A phenylalanine on a strand of the target, a Tat pathway signal sequence domain protein from Pseudovibrio, marks this binding site, with aliphatic side chains and several aspartates nearby. A 94-residue minibinder covers the site with two helices and the loop between them. All structures and changes in binding described here are computed, not measured.

Target: MNKLVKLFSLALAPLWITQITAVEAANTTSNPVIALQLNKAETTQSGCRVSLLVRNHLQDEIKQLALDLVVFDSTGGISDFLSMKTGRLPSGKTRVQQYDLPSSSCADISSLLINDVSQCEGTENVSPARCLDSLNVSSRAAIELTL

Starting binder: SQQLQEDIDEFIETIGFILRMVARIPEKGLPIHDIADLMERKLEEAIAEGMDFTADMLKELREVKAKYGGDPAALAEEFRKLLEKYLAKFKGMQ

Co-folded model of the target and the binder:
Amino acid sequence: MNKLVKLFSLALAPLWITQITAVEAANTTSNPVIALQLNKAETTQSGCRVSLLVRNHLQDEIKQLALDLVVFDSTGGISDFLSMKTGRLPSGKTRVQQYDLPSSSCADISSLLINDVSQCEGTENVSPARCLDSLNVSSRAAIELTL
Amino acid sequence: SQQLQEDIDEFIETIGFILRMVARIPEKGLPIHDIADLMERKLEEAIAEGMDFTADMLKELREVKAKYGGDPAALAEEFRKLLEKYLAKFKGMQ
């Protein structure tokens, strides 16, 4: 009984480990990106508070990142803009930045567009063009975040 | 004054952002009328906050929109020229 349990566990481990390892390896090594996430949108008395999470998955340090965001209202029209400046982002660093958008509620905002990378400074191989190409965007809120 | 210099610097940044929106129209498909309307709102807000140095720019923007509003390509070109003119003017005031 003890030998069958051990042999049974070892016999199943190769197939599961291979599948899990391949998935985990693909997730951890798939793409060096700058991850930008709209993490939360909350209606406040002053408007819509958005929480933007940025994480540097590049191997390079970013000494300054500045993003130009365009704000679209619920009709799809341009209603405002937002300059996001992160400061220093060492490799692997996550920062959260909050901004109050002047609207009556978050329901009045349909999306945020990354229009441009206005600054991306750092070590060699860090540039606005490289940082733009490295952006990966997502949203956990009803407001979309797009490139 | 200190306040005036800070206001000029802030508005230079606003014009710079709007110019970058105009530059991205071909790639992003942003509508020129919305961009011009956004600039007008920013100018109106600036005047309401006491940035009187922007008053001539607001007047000229309204004239450009009235004259070229029926021609998006001409509006984009004349709007860009207006932004560059006032960017240079305000940088000279720093």

Each candidate is compared with the reference, the best design so far, which is initially the starting binder. All replacements are in the binder.

## Candidate 1: R20→P

Is R20→P a neutral change for predicted binding?

Result: No, it is strongly detrimental. In the binder's first helix, R20 forms a salt bridge with target D68 and rests against target S118. With proline, the complex cannot be modelled reliably. Proline removes the charge and tends to disrupt helices, and either effect could contribute. The reference stays.

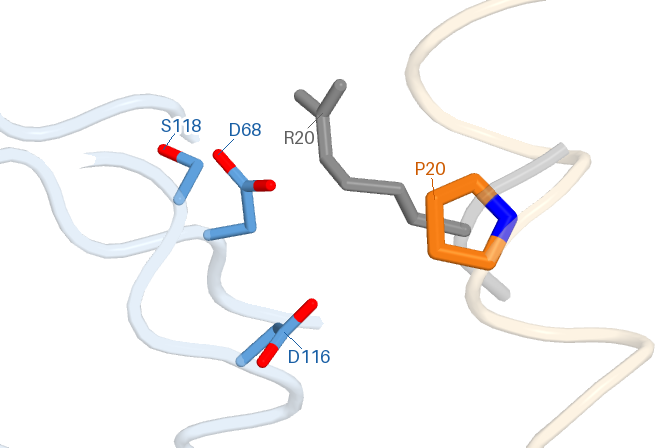
R20→P near target D68, D116 and S118, with the old side chain in gray, the new one in orange and target residues in blue. Each close-up shows one of several predicted models, with close polar atoms joined by dashes; the text follows the consensus of the predictions, so the two can differ.

## Candidate 2: R20→L

Is complex formation predicted to be favoured or disfavoured by R20→L?

Result: Strongly disfavoured. Again, no dependable binding arrangement emerges. Leucine suits a helix but cannot form a salt bridge with target D68, which suggests that the arginine side chain matters in its own right. R20 is retained.

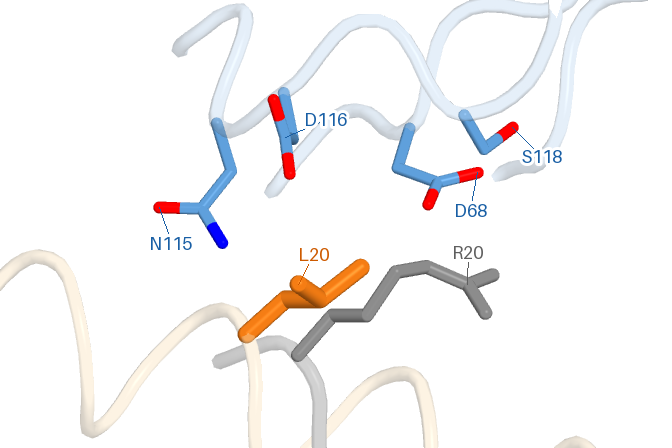
R20→L beside target D68, N115, D116 and S118.

## Candidate 3: M21→W

Is predicted binding lost with M21→W?

Result: Yes, it declines. Binder M21, in the first helix, nestles against target V70 and F81. Tryptophan still meets V70 but trades F81 for target I78 and N115. Elsewhere, binder I18 loses touch with target F81, binder R24 with target N115, and binder K28 with target L113. The large, rigid ring probably fits this hydrophobic patch less well than flexible methionine, which stays.

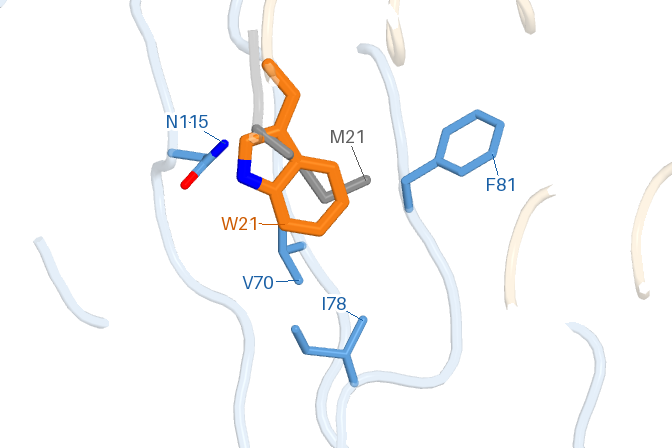
M21→W among target V70, I78, F81 and N115.

## Candidate 4: K28→M

Is K28→M neutral as far as computed binding goes?

Result: No, it is highly detrimental. K28, late in the binder's first helix, lies along target L113, N115 and L147 and hydrogen-bonds to the backbone of target I114. Methionine keeps only the L113 contact, although binder R24 gains a hydrogen bond to the backbone of target N115. Methionine has a similar reach but no amino group, so lysine's polar tip likely anchors the side chain. K28 remains.

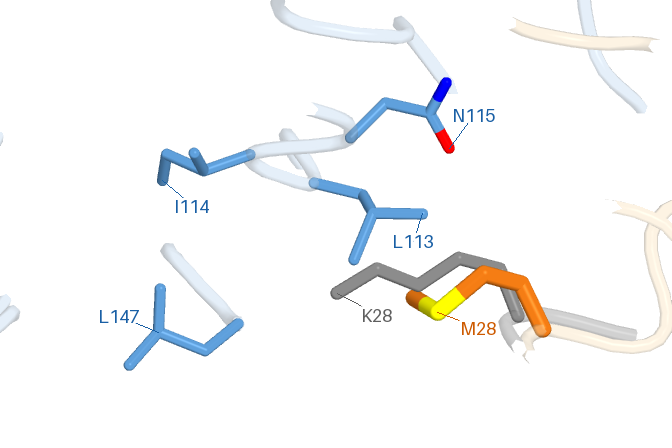
K28→M with target L113, I114, N115 and L147.

## Candidate 5: R41→K

Does R41→K favour or disfavour the modelled complex?

Result: Neither; formation is essentially unaffected. R41, in the binder's second helix, hydrogen-bonds to the backbone of target I78, while lysine bonds to that of neighbouring S79. Either long, positive donor appears to serve this stretch of backbone. With no clear gain, the reference keeps R41.

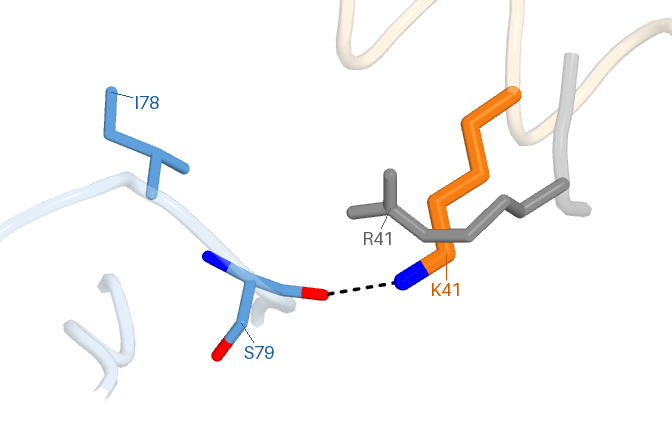
R41→K next to target I78 and S79.

## Candidate 6: R24→S

Is binding expected to be lost with R24→S?

Result: Yes, it declines sharply. R24, in the binder's first helix, leans on target N115 and forms a salt bridge with target D116. Serine hydrogen-bonds to N115 but gives up D116, and binder K28 loses its contacts with target L113, I114 and N115. A new salt bridge between binder E13 and target K85 does not compensate. Serine may be too short to keep this end of the helix seated, and it is not adopted.

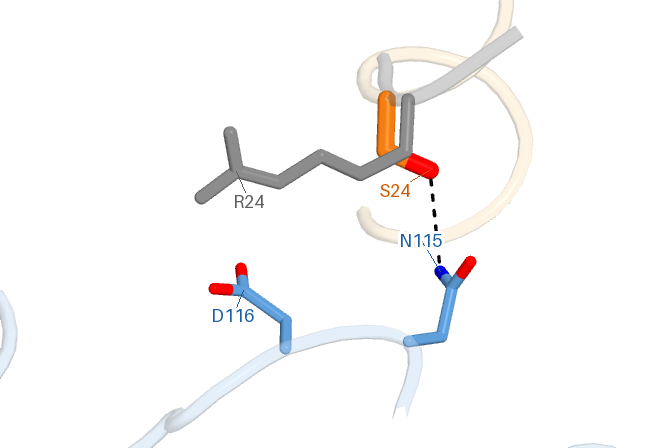
R24→S beside target N115 and D116.

## Candidate 7: F17→I

Is F17→I a neutral change for predicted binding?

Result: No, it is beneficial. F17, in the binder's first helix, contacts target D68, L69, F81 and L82, whereas isoleucine meets only D68 and F81. Meanwhile, binder E13 gains a salt bridge with target K85, and binder R20 comes against target D116. A smaller hydrophobic side chain may let the helix settle more favourably, even though it touches less of the target itself. This candidate becomes the reference.

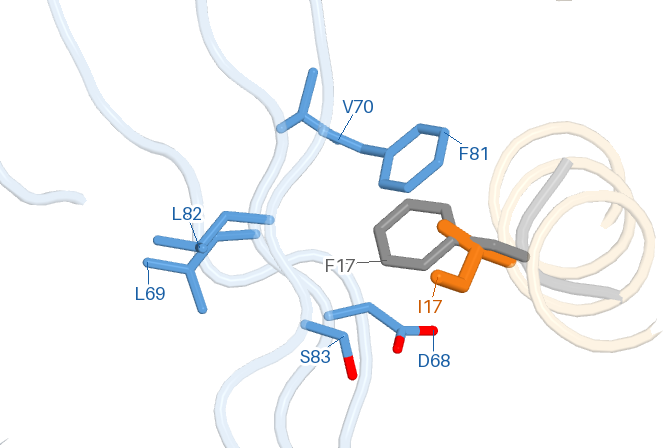
F17→I among target D68, L69, V70, F81, L82 and S83.

## Candidate 8: D34→R

Is computed complex formation favoured or disfavoured by D34→R?

Result: Disfavoured. D34, in the binder's second helix, sits against target I78 and hydrogen-bonds to its backbone. Arginine touches target G77 and I78 but lacks that bond. Binder K28 also switches its backbone hydrogen bond from target I114 to L147, and binder R24 gains one to target N115. The longer, oppositely charged side chain may shift the binder across the site. D34 stays.

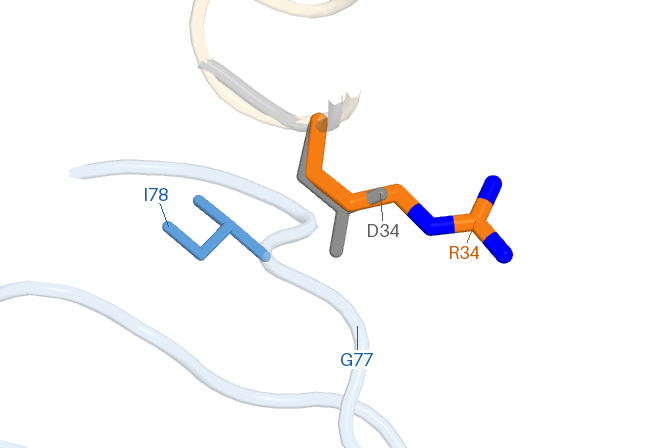
D34→R near target G77 and I78, with the old binder laid onto the new pose.

## Candidate 9: R24→H

Is modelled binding lost with R24→H?

Result: No, it is preserved. Histidine gives up the salt bridge but stays against target N115 and D116, hydrogen-bonding to D116 and to the backbone of N115. Polar bonds that engage both residues can apparently stand in for the charge pair. The reference keeps R24, since histidine offers no clear advantage.

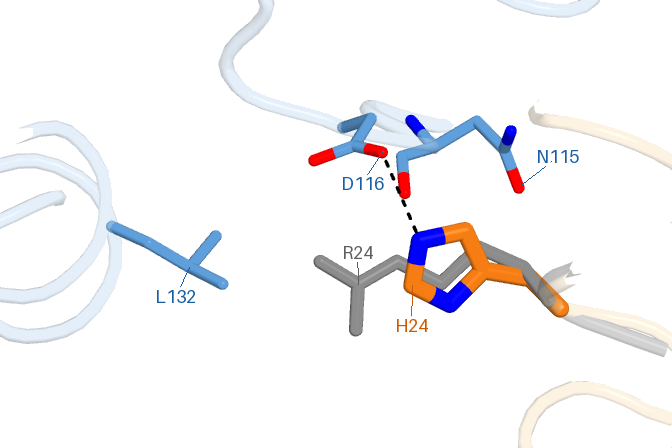
R24→H with target N115, D116 and L132.

## Candidate 10: I17→Y

Is I17→Y expected to be neutral for binding?

Result: No, it is severely detrimental. Binder I17 fits against target D68 and F81, but the tyrosine variant cannot be placed on the target with confidence. Together with the phenylalanine comparison, this suggests that aromatic bulk is unwelcome here, and that an added hydroxyl is harder still to accommodate. I17 is retained.

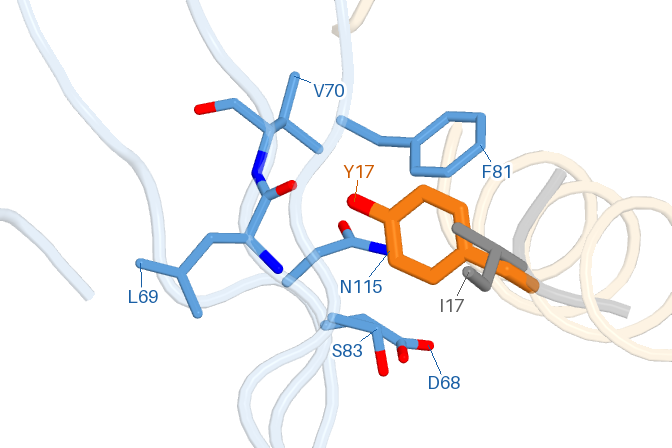
I17→Y laid onto the earlier design's pose, near target D68, L69, V70, F81, S83 and N115.

## Candidate 11: K42→M

Does K42→M favour or disfavour the predicted complex?

Result: It disfavours it. K42, in the binder's second helix, forms a salt bridge with target D80 and lies against target F81. Methionine keeps the ring contact but loses the charge pair, while binder R24 adds a hydrogen bond to the backbone of target N115. Lysine seems useful because it offers both a hydrocarbon stem and a positive tip. K42 remains.

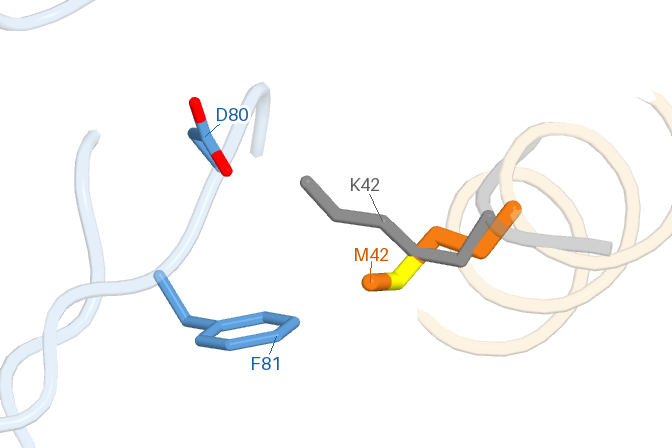
K42→M beside target D80 and F81.

## Candidate 12: L38→H

Is computed binding lost with L38→H?

Result: Yes, it falls steeply. L38, in the binder's second helix, rests on target D80. Histidine yields no trustworthy model of the complex, so there are no new contacts to interpret. Its flat, polar ring may fit poorly in the space that leucine fills. The reference is unchanged.

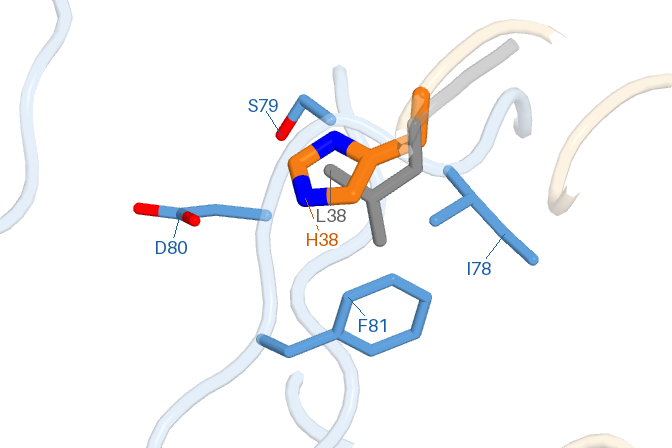
L38→H near target I78, S79, D80 and F81.

## Candidate 13: T14→M

Is T14→M neutral as far as predicted binding goes?

Result: Yes, about neutral. At this position in the binder's first helix, both threonine and methionine touch target F81. Binder I35 gains a contact with target I78, without evident benefit. There seems to be room for a longer side chain but no need for one, and T14 stays.

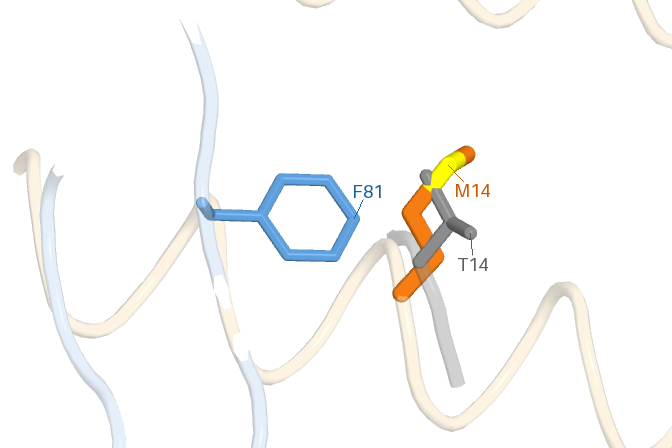
T14→M next to target F81.

## Candidate 14: R24→L

Is complex formation expected to be favoured or disfavoured by R24→L?

Result: Disfavoured. Leucine touches target N115 and D116 but makes no polar bond to either. Binder R20 also loses its backbone hydrogen bond with target N115 and its contact with D116. Read alongside serine and histidine, this suggests that position 24 needs both reach and polarity. R24 is kept.

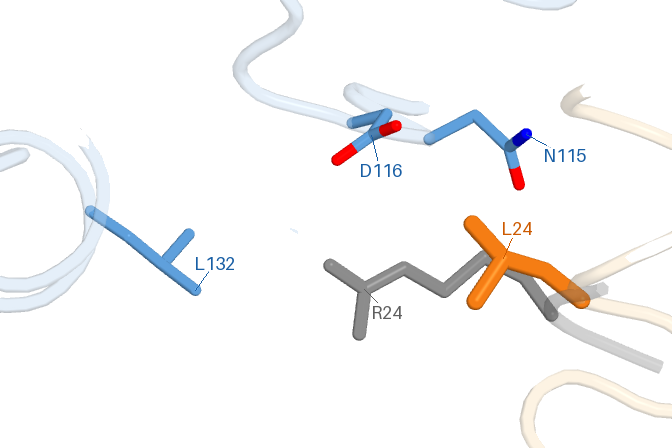
R24→L with target N115, D116 and L132.

## Candidate 15: P31→N

Is predicted binding lost with P31→N?

Result: No, it is gained. P31, in the binder's connecting loop, presses against target I78, whereas asparagine only grazes it. The contacts do not explain the improvement, though releasing proline's backbone constraint might let the loop relax. This candidate becomes the reference, carrying F17→I + P31→N.

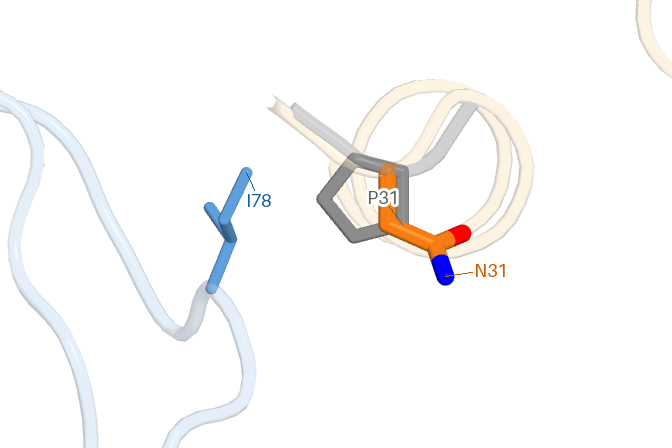
P31→N beside target I78.

## Candidate 16: T14→V

Is T14→V a neutral change for modelled binding?

Result: Yes, effectively neutral. Valine has a methyl group in place of threonine's hydroxyl and maintains the contact with target F81. As with methionine, added hydrophobicity brings no clear reward, so the position appears tolerant. The reference retains T14.

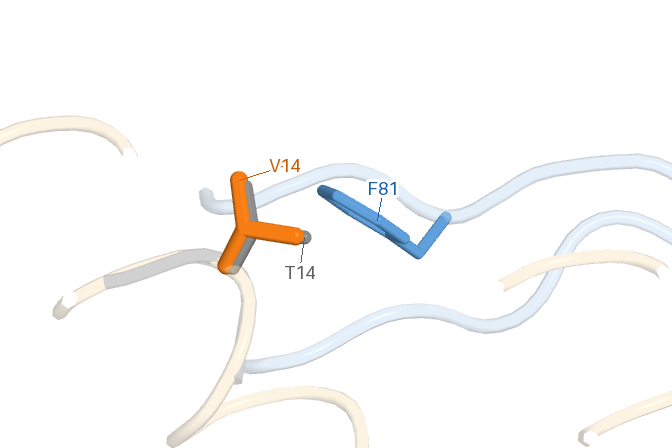
T14→V next to target F81.

## Candidate 17: R20→F

Does R20→F favour or disfavour the computed complex?

Result: It disfavours it. In the reference, binder R20 forms a salt bridge with target D68, makes a backbone hydrogen bond with target N115, and touches target D116 and S118. Phenylalanine simply rests against N115 and D116. Binder R24 gains hydrogen bonds to target N115 and the I114 backbone, while binder K28 moves its backbone bond from target I114 to L147. These adjustments apparently cannot offset the lost polar bonds, and R20 stays.

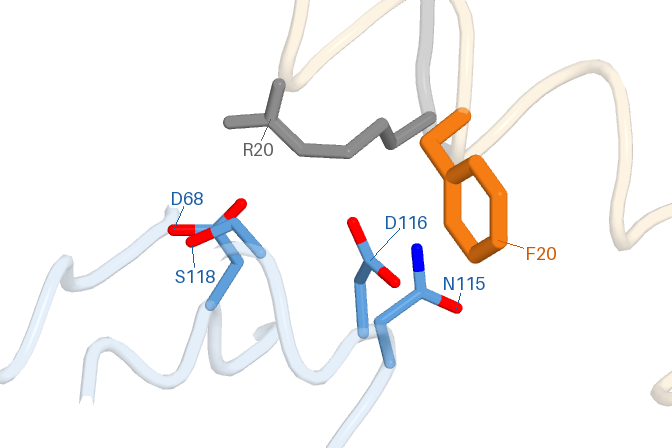
R20→F among target D68, N115, D116 and S118.

## Candidate 18: R20→I

Is binding predicted to be lost with R20→I?

Result: Yes, it declines. Of arginine's partners, isoleucine keeps only target D116. Binder K28 again exchanges the backbone of target I114 for that of L147, and binder L30 gains a contact with target F72. None of the nonpolar replacements at position 20 can pair with the charge of target D68, a plausible shared reason for their poorer results. The reference stands.

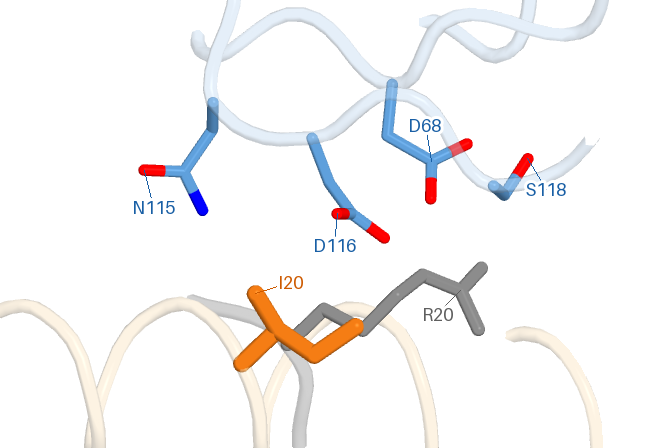
R20→I near target D68, N115, D116 and S118.

## What this target wants

The best design overall is candidate 15, with F17→I + P31→N. It is predicted to bind far better than the starting binder, and its interface is modelled with confidence.

Final binder: SQQLQEDIDEFIETIGIILRMVARIPEKGLNIHDIADLMERKLEEAIAEGMDFTADMLKELREVKAKYGGDPAALAEEFRKLLEKYLAKFKGMQ

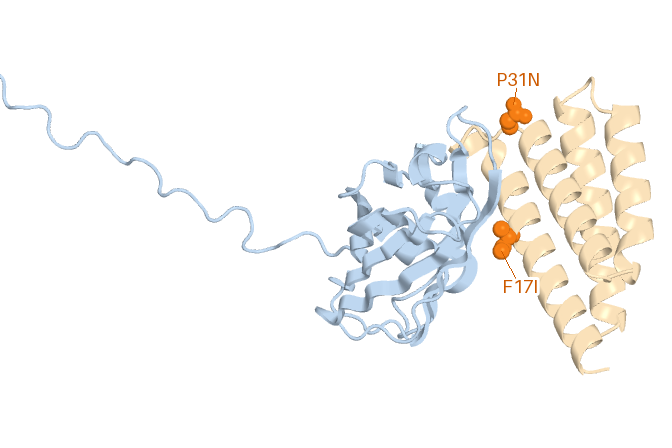
The whole final complex, with the target in pale blue, the binder in pale orange and the side chains from F17→I + P31→N as orange spheres.

The predictions favour a hydrophobic centre of moderate bulk, with binder T14, I17, I18 and M21 gathered around target F81. Isoleucine suits position 17 and flexible methionine suits 21, while 14 accepts threonine, valine or methionine.

Around that centre, they favour polar side chains that reach the target's aspartates and backbone. Binder R20 pairs with target D68, binder K42 with target D80, and arginine or histidine at binder position 24 with target D116. Binder K28 bonds to the backbone of target I114. Along target I78 to D80, the preferred binder residues are asparagine at 31, aspartate at 34, leucine at 38, and arginine or lysine at 41.

The predictions argue against aromatic bulk at binder positions 17 and 21, nonpolar replacements at 20, 24, 28 and 42, a side chain as short as serine at 24, arginine at 34, and histidine at 38.